# A nanobody against a RusA family endodeoxyribonuclease

The binder covered the face of a helix, rich in alanine, glutamine and leucine, together with the strand and loops beside it. This surface belongs to a bacterial RusA family crossover junction endodeoxyribonuclease.

Target sequence: MVSFVVHGEPVPQPRPRVSTVGGFARAYVPKDHPVHAYRQAVQLAAAGAGLRHVTTSVQVVIGCVFARPKSHFAKRGLKATAPQLPRPDVDNLAKAVLDALGGFFDDTLVEGLTVAKCYGEPARTEVTIECTS

Starting nanobody: QWQLVESGGGLVQAGGSLRLSCTASGFTFDRTVFGWYRQTAGNEREWVAFISTGGYTYYADSVEGRFTISRDNAKNTVYLQMNSLKPEDTAVYYCAALDIPDDGGPPGFYWGQGTPVTVSS

The predicted pose of the binder on its target:
Amino acid sequence: MVSFVVHGEPVPQPRPRVSTVGGFARAYVPKDHPVHAYRQAVQLAAAGAGLRHVTTSVQVVIGCVFARPKSHFAKRGLKATAPQLPRPDVDNLAKAVLDALGGFFDDTLVEGLTVAKCYGEPARTEVTIECTS
Amino acid sequence: QWQLVESGGGLVQAGGSLRLSCTASGFTFDRTVFGWYRQTAGNEREWVAFISTGGYTYYADSVEGRFTISRDNAKNTVYLQMNSLKPEDTAVYYCAALDIPDDGGPPGFYWGQGTPVTVSS
Repeated sequence: MVSFVVHGEPVPQPRPRVSTVGGFARAYVPKDHPVHAYRQAVQLAAAGAGLRHVTTSVQVVIGCVFARPKSHFAKRGLKATAPQLPRPDVDNLAKAVLDALGGFFDDTLVEGLTVAKCYGEPARTEVTIECTS
Repeated sequence: QWQLVESGGGLVQAGGSLRLSCTASGFTFDRTVFGWYRQTAGNEREWVAFISTGGYTYYADSVEGRFTISRDNAKNTVYLQMNSLKPEDTAVYYCAALDIPDDGGPPGFYWGQGTPVTVSS
């Protein structure tokens, strides 16, 4: 079992853009998009926690914690109209994390996936990986 | 062949500053991701700072605003500038490197030897 924390605001997988450079349509994510750095942070944290290449089935648990922006607060505290949940969809959050972990295990080995999001402090991503075979 | 050599640790009074350096040998520095970790006795190593290949940075909440990670690709060196140091920053600090292959192979991960930092009150 390997557990690790990625500091900073979770970044969901963005919708890819399309380019016609070279005469063909190609889907891509811009090179300066924050998801590239986020994926690298996931990879470093996973390796630093001792995750190595895995060839067995795995259970993956992902928790994404978002800090509330200042616009959610008035002088008296949290606004009654503030959203209960962060806007990014959990499937896009999971995709960014799983894409980052592709060098450690093939996606086809993921036997189960749990992903959740919430507001909290500090902003972070918590990941647990358990080899099941 | 990777080698990470850390320097700059030592004893400093609270409120002071230190600059840690990590010189990486081997190569492909521009595709290498770096981080700083720290470890106190009886605890796991904790991620402190991260710098991407593109220069994006992330910090643990406990150090954000006080610590700055940077990289000098020409010198194959990563720095951790530590300002406004507190006694709770006392730890052994480790440089970590992750090489991310272009061909989709597994990442290579390496630790430095560690450099002790003591912050006295």

All structures and binding outcomes here were computed, not measured. Residues are numbered sequentially along each chain, without an antibody scheme.

In the starting design, the first lead, binder V33, F50 and L98 surrounded target L44, while binder T53 hydrogen-bonded to target Q40. Each mutant was made from the current lead, the best design up to that point.

## 1. Mutant L98Y+I100W+P107R

L98Y+I100W+P107R greatly weakened predicted binding. In the lead's CDR3, L98 had rested against target Q43 and L44, I100 against target Q40, and P107 against target G103 and F104. The mutant could not be placed reliably. Its larger side chains may have crowded the interface, and the starting design stayed ahead.

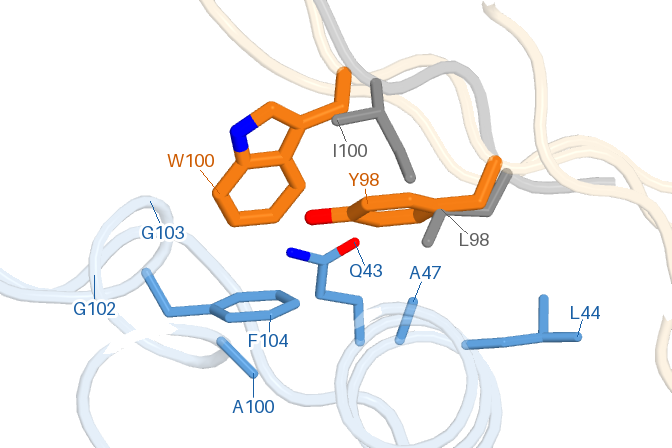
Binder L98Y and I100W, with old side chains gray and new ones orange, beside target residues in blue, including Q43, L44 and F104. Each close-up shows one of several predicted models, with close polar atoms joined by dashes; the text counts only contacts that most of the models share.

## 2. Mutant F50L+S52H+T53Y

Under F50L+S52H+T53Y, the modelled interface became much weaker, so the lead was kept. Binder F50 had covered target Q40, A41 and L44, with binder S52 against target A37. No dependable pose emerged, but less nonpolar cover and removal of the T53 hydroxyl from the binder were both plausible costs.

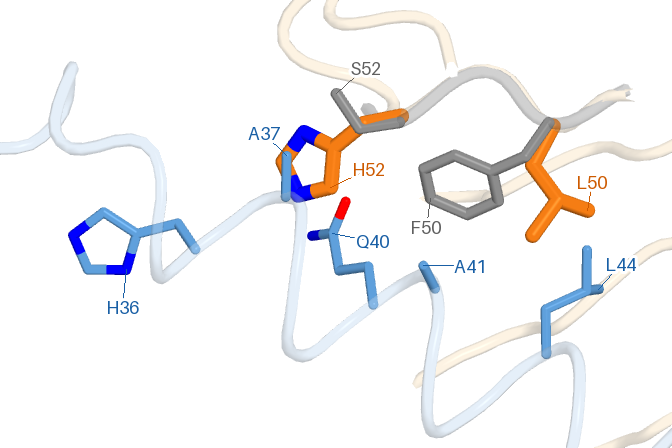
Binder F50L and S52H, overlaid on the lead's pose, near target A37, Q40, A41 and L44.

## 3. Mutant Y58G+F109L

The binder received Y58G+F109L, and the predicted outcome was an improvement. Binder Y58 had touched target G8, A37 and A41, whereas glycine made no lasting contact. Binder L109 kept target A47 but gave up L44 and G48.

Elsewhere, binder P106 reached target H53, while framework Y37 and W47 lost contacts. So many losses did not readily explain the gain, but this mutant became the current lead.

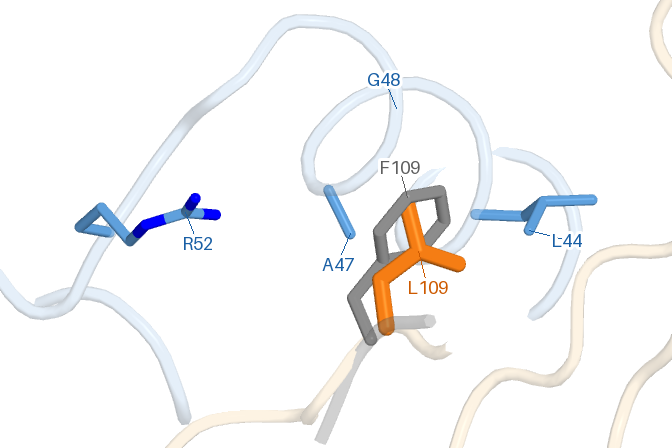
Binder F109L beside target L44, A47, G48 and R52.

## 4. Mutant G58R+D99E+P106Y

The computed binding call for G58R+D99E+P106Y was a gain. Where glycine had offered nothing, binder R58 hydrogen-bonded to the backbone of target H7, G8 and E9 and lay against G8 and Y38. Arginine's long reach and multiple donors suit exposed backbone carbonyls.

Binder P106 had met only target H53. Tyrosine spread across target R52, H53 and F104, bonded to the L51 backbone, and formed a main-chain hydrogen bond with G103. Binder residue 99 had no stable contact before or after. Positions 58 and 106 were thus the likelier contributors, although neither was tested alone. All three mutations were carried forward.

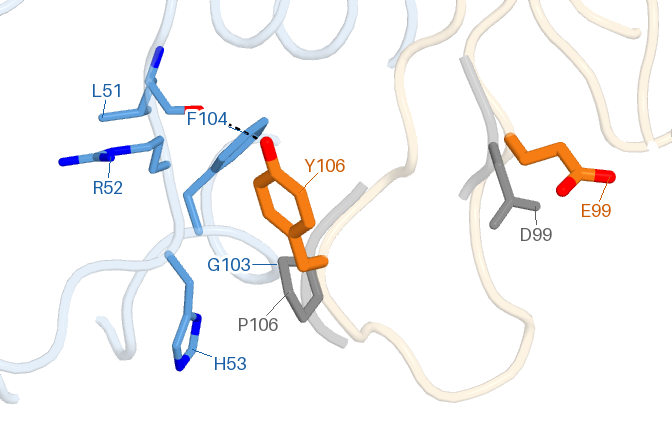
Binder P106Y and D99E with target L51, R52, H53, G103 and F104.

## 5. Mutant G35S+S52L+I100L

The G35S+S52L+I100L mutant was predicted to perform far worse than the current lead. Binder S35 pressed on target L44, which glycine had only grazed. Binder L52 added target Q40 to its A37 contact, and binder L100 kept target Q40 but lost Q43.

Meanwhile, the binder's aromatic Y37, W47 and F50 lost their respective contacts with target L44, V6 and Q40. The added bulk may have disturbed their seating. The mutant was dropped.

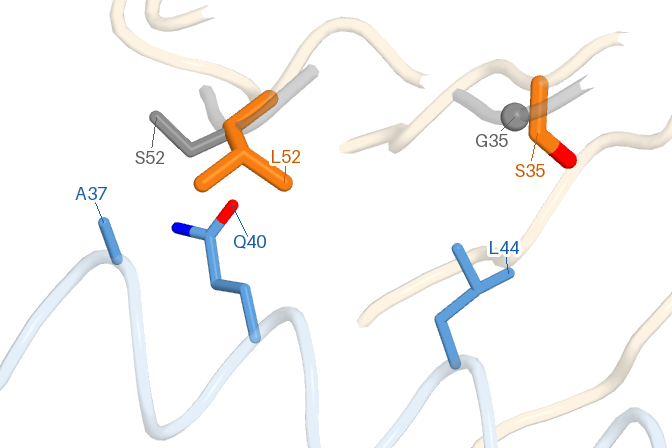
Binder S52L and G35S beside target A37, Q40 and L44.

## 6. Mutant V33I+G105H

V33I+G105H sharply weakened predicted binding and was not retained. Binder I33 touched target Q40 and L44 as valine had. Binder G105 had merely brushed target G103, whereas histidine hydrogen-bonded to target H53.

Binder L98 and Y106 also gained contacts, but Y37, W47 and R58 lost some. Extra CDR3 contacts may therefore have come at the expense of fit elsewhere.

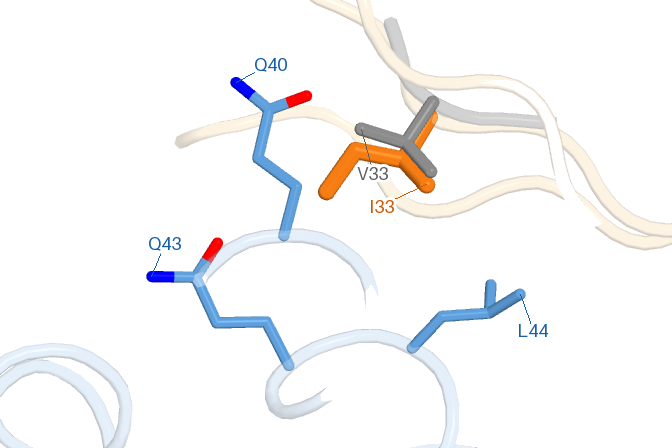
Binder V33I beside target Q40, Q43 and L44.

## 7. Mutant V33Q+G35K+Y106N

Under V33Q+G35K+Y106N, the computed interface became far weaker, and the lead stood. Binder V33 and G35 had faced target L44, a nonpolar partner ill suited to glutamine or lysine. Asparagine also removed the binder ring that had spanned target R52, H53 and F104. With no trustworthy pose, both explanations remained inferences.

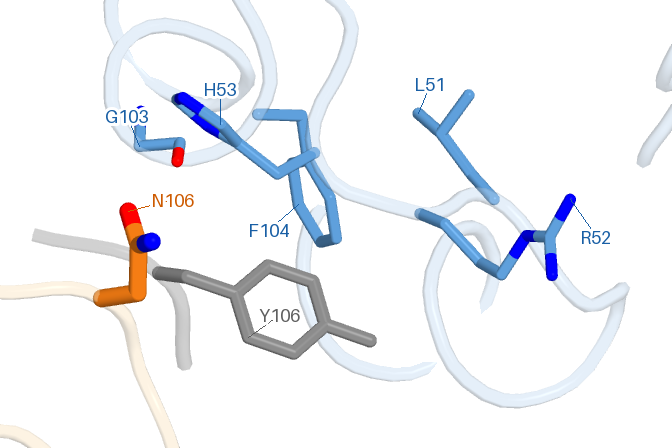
Binder Y106N, overlaid on the lead's pose, near target R52, H53 and F104.

## 8. Mutant T53P+P107V+L109V

With T53P+P107V+L109V in the binder, the expected outcome was a steep decline in binding. Binder T53 had bonded to target Q40 through both backbone and side chain, and proline has neither an amide hydrogen nor a hydroxyl. The valines replaced residues that had met target G103, F104 and A47. The mutant's placement was too uncertain to apportion blame, and it was discarded.

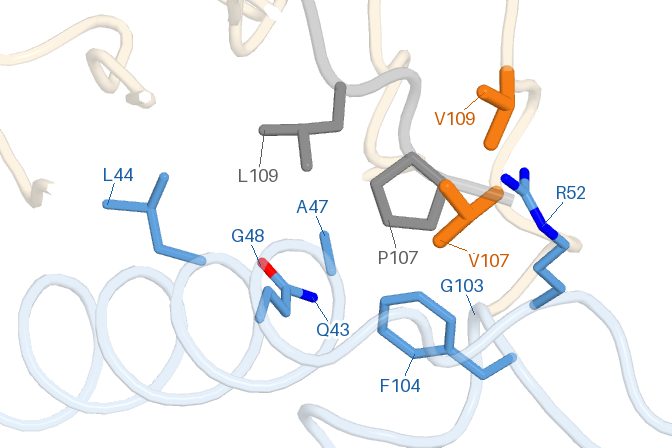
Binder P107V and L109V near target A47, G103 and F104.

## 9. Mutant V33R+S52T+P107N

The predicted call for V33R+S52T+P107N was a large loss, leaving the lead unchanged. Binder V33 and S52 had sat against the target helix, and binder P107 against target G103 and F104. No convincing complex was obtained. A bulky charge near target L44, or a CDR3 loosened by losing proline, could have contributed.

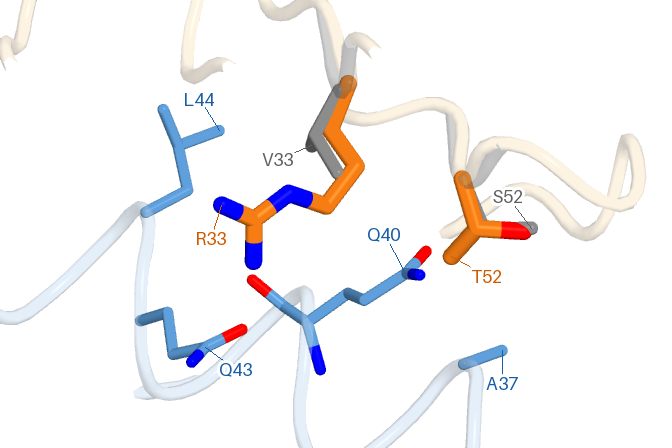
Binder V33R and S52T, overlaid on the lead's pose, near target A37, Q40 and L44.

## 10. Mutant R58K+Y106I+L109I

In the model, R58K+Y106I+L109I performed far worse than the current lead. Binder K58 preserved arginine's charge but none of its bonds to the target H7–E9 backbone, suggesting that donor geometry mattered more than charge.

Binder I106 retained only target H53, while binder I109 still met target A47. Framework Y37, W47 and A60 also lost contacts. None of the mutations was kept.

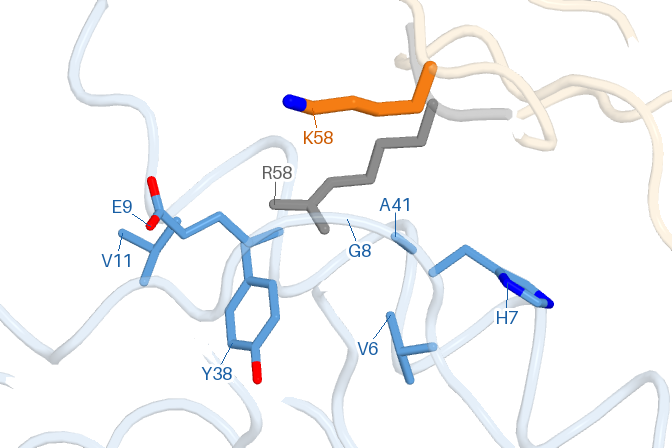
Binder R58K beside target H7, G8, E9 and Y38.

## 11. Mutant R58S+Y106T+L109P

R58S+Y106T+L109P severely weakened modelled binding and was set aside. Binder S58 only skimmed target H7, and binder T106 held no lasting contact. Both were probably too short to replace arginine and tyrosine. The pose shifted, and although binder P109 reached target L44 and G48 as well as A47, this did not compensate.

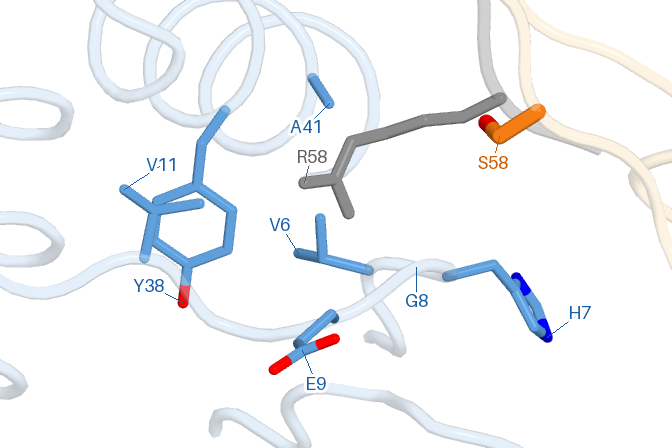
Binder R58S beside target H7, G8, E9 and Y38.

## 12. Mutant R31K+Y56T+G108N

Under R31K+Y56T+G108N, the predicted interface became stronger. Binder T56 stayed against target A37 but gave up tyrosine's hydrogen bond to the target D32 backbone. Binder residues 31 and 108 had no persistent contact in either form, and binder V33 lost touch with target L44.

The contacts did not account for the improvement. All three mutations entered the new lead.

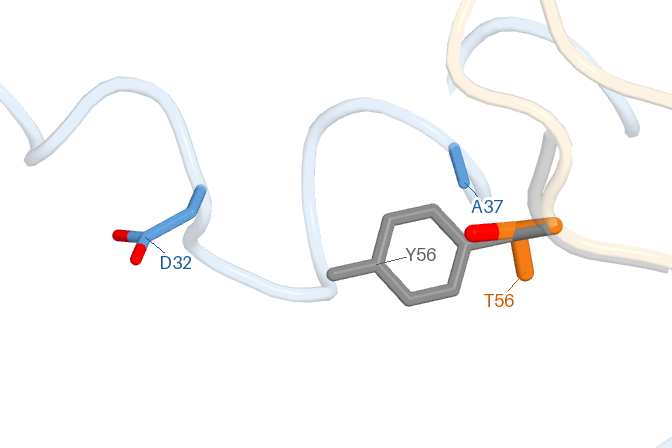
Binder Y56T beside target D32 and A37.

## 13. Mutant F50V+I100W

The binder was changed by F50V+I100W, and the computed outcome was a large decline. Binder V50 still met target A41 and L44 but no longer Q40, while binder W100 extended from target Q43 to G103 and F104.

Binder T56 and R58 gained contacts, yet binder S52 left target A37, and binder T53 lost packing and a hydrogen bond with target Q40. A poorer hold on the helix plausibly outweighed the additions, and the lead remained.

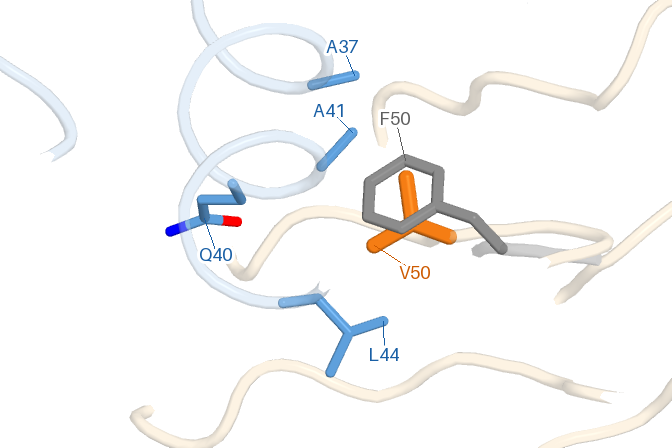
Binder F50V beside target A37, Q40, A41 and L44.

## 14. Mutant S52L+R58F+I100Y

The binding prediction for S52L+R58F+I100Y was a heavy loss. Phenylalanine could not supply the side-chain hydrogen bonds of binder R58, and the other mutations enlarged residues that had adjoined target A37 and Q43. No reliable pose was available to distinguish these possible causes. The lead was retained.

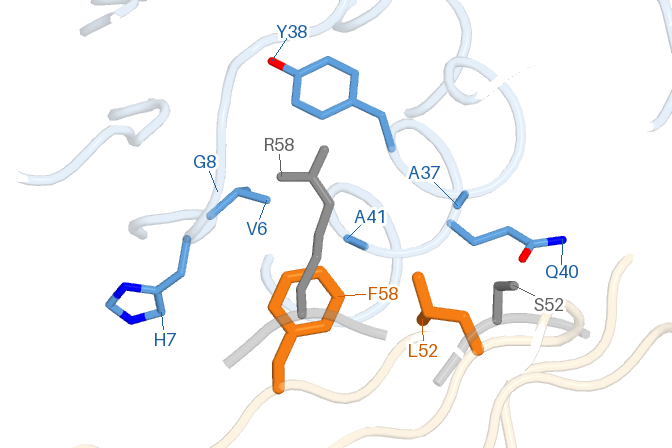
Binder R58F and S52L near target H7, G8, A37 and Y38.

## 15. Mutant G35Y+R58K+L109Y

The G35Y+R58K+L109Y mutant was expected to bind far worse than the current lead and was not adopted. Its position on the target was unresolved. Lysine had earlier failed to reproduce the bonds of binder R58, and the tyrosines may have been too bulky beside target L44 and A47.

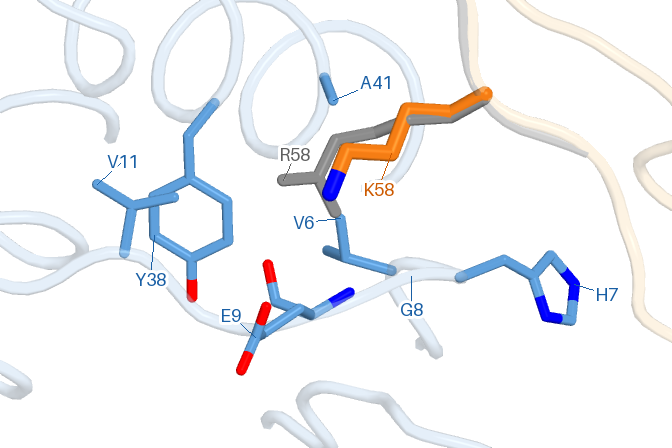
Binder R58K, overlaid on the lead's pose, near target H7, G8, E9 and Y38.

## The final design and what the target favored

The best design was mutant 12, predicted to bind far better than the start. Overall it carried R31K+Y56T+Y58R+D99E+P106Y+G108N+F109L.

Final sequence: QWQLVESGGGLVQAGGSLRLSCTASGFTFDKTVFGWYRQTAGNEREWVAFISTGGTTRYADSVEGRFTISRDNAKNTVYLQMNSLKPEDTAVYYCAALEIPDDGGYPNLYWGQGTPVTVSS

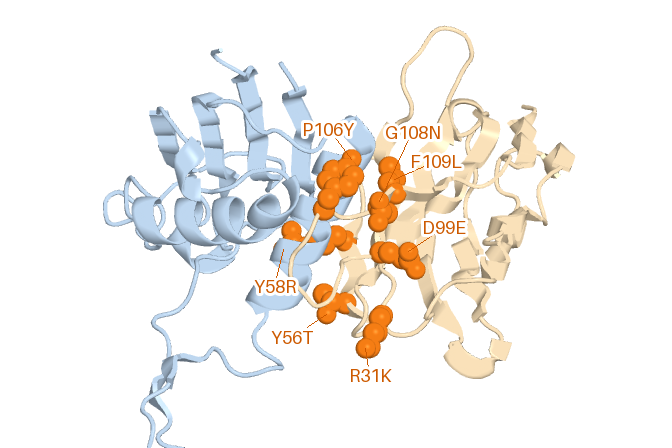
The final complex, with the target pale blue, the binder pale orange and side chains differing from the start as orange spheres.

The predictions favored nonpolar cover for the target helix: binder Y37, F50 and L98 around target L44, binder I100 at target Q43, and binder L109 at target A47. They also favored hydrogen bonding from binder T53 to target Q40. On one flank, arginine at binder position 58 suited the target H7–E9 backbone. On the other, the binder's aromatic Y106 and rigid P107 together covered target R52, H53, G103 and F104.

The predictions disfavored mutants that enlarged binder V33, G35 or S52, shrank F50, or replaced T53, R58 or Y106, even when new contacts appeared. Because mutations always came in groups, these preferences remained inferences, pointing to compact residues where the helix came closest and longer ones reaching the flanking loops.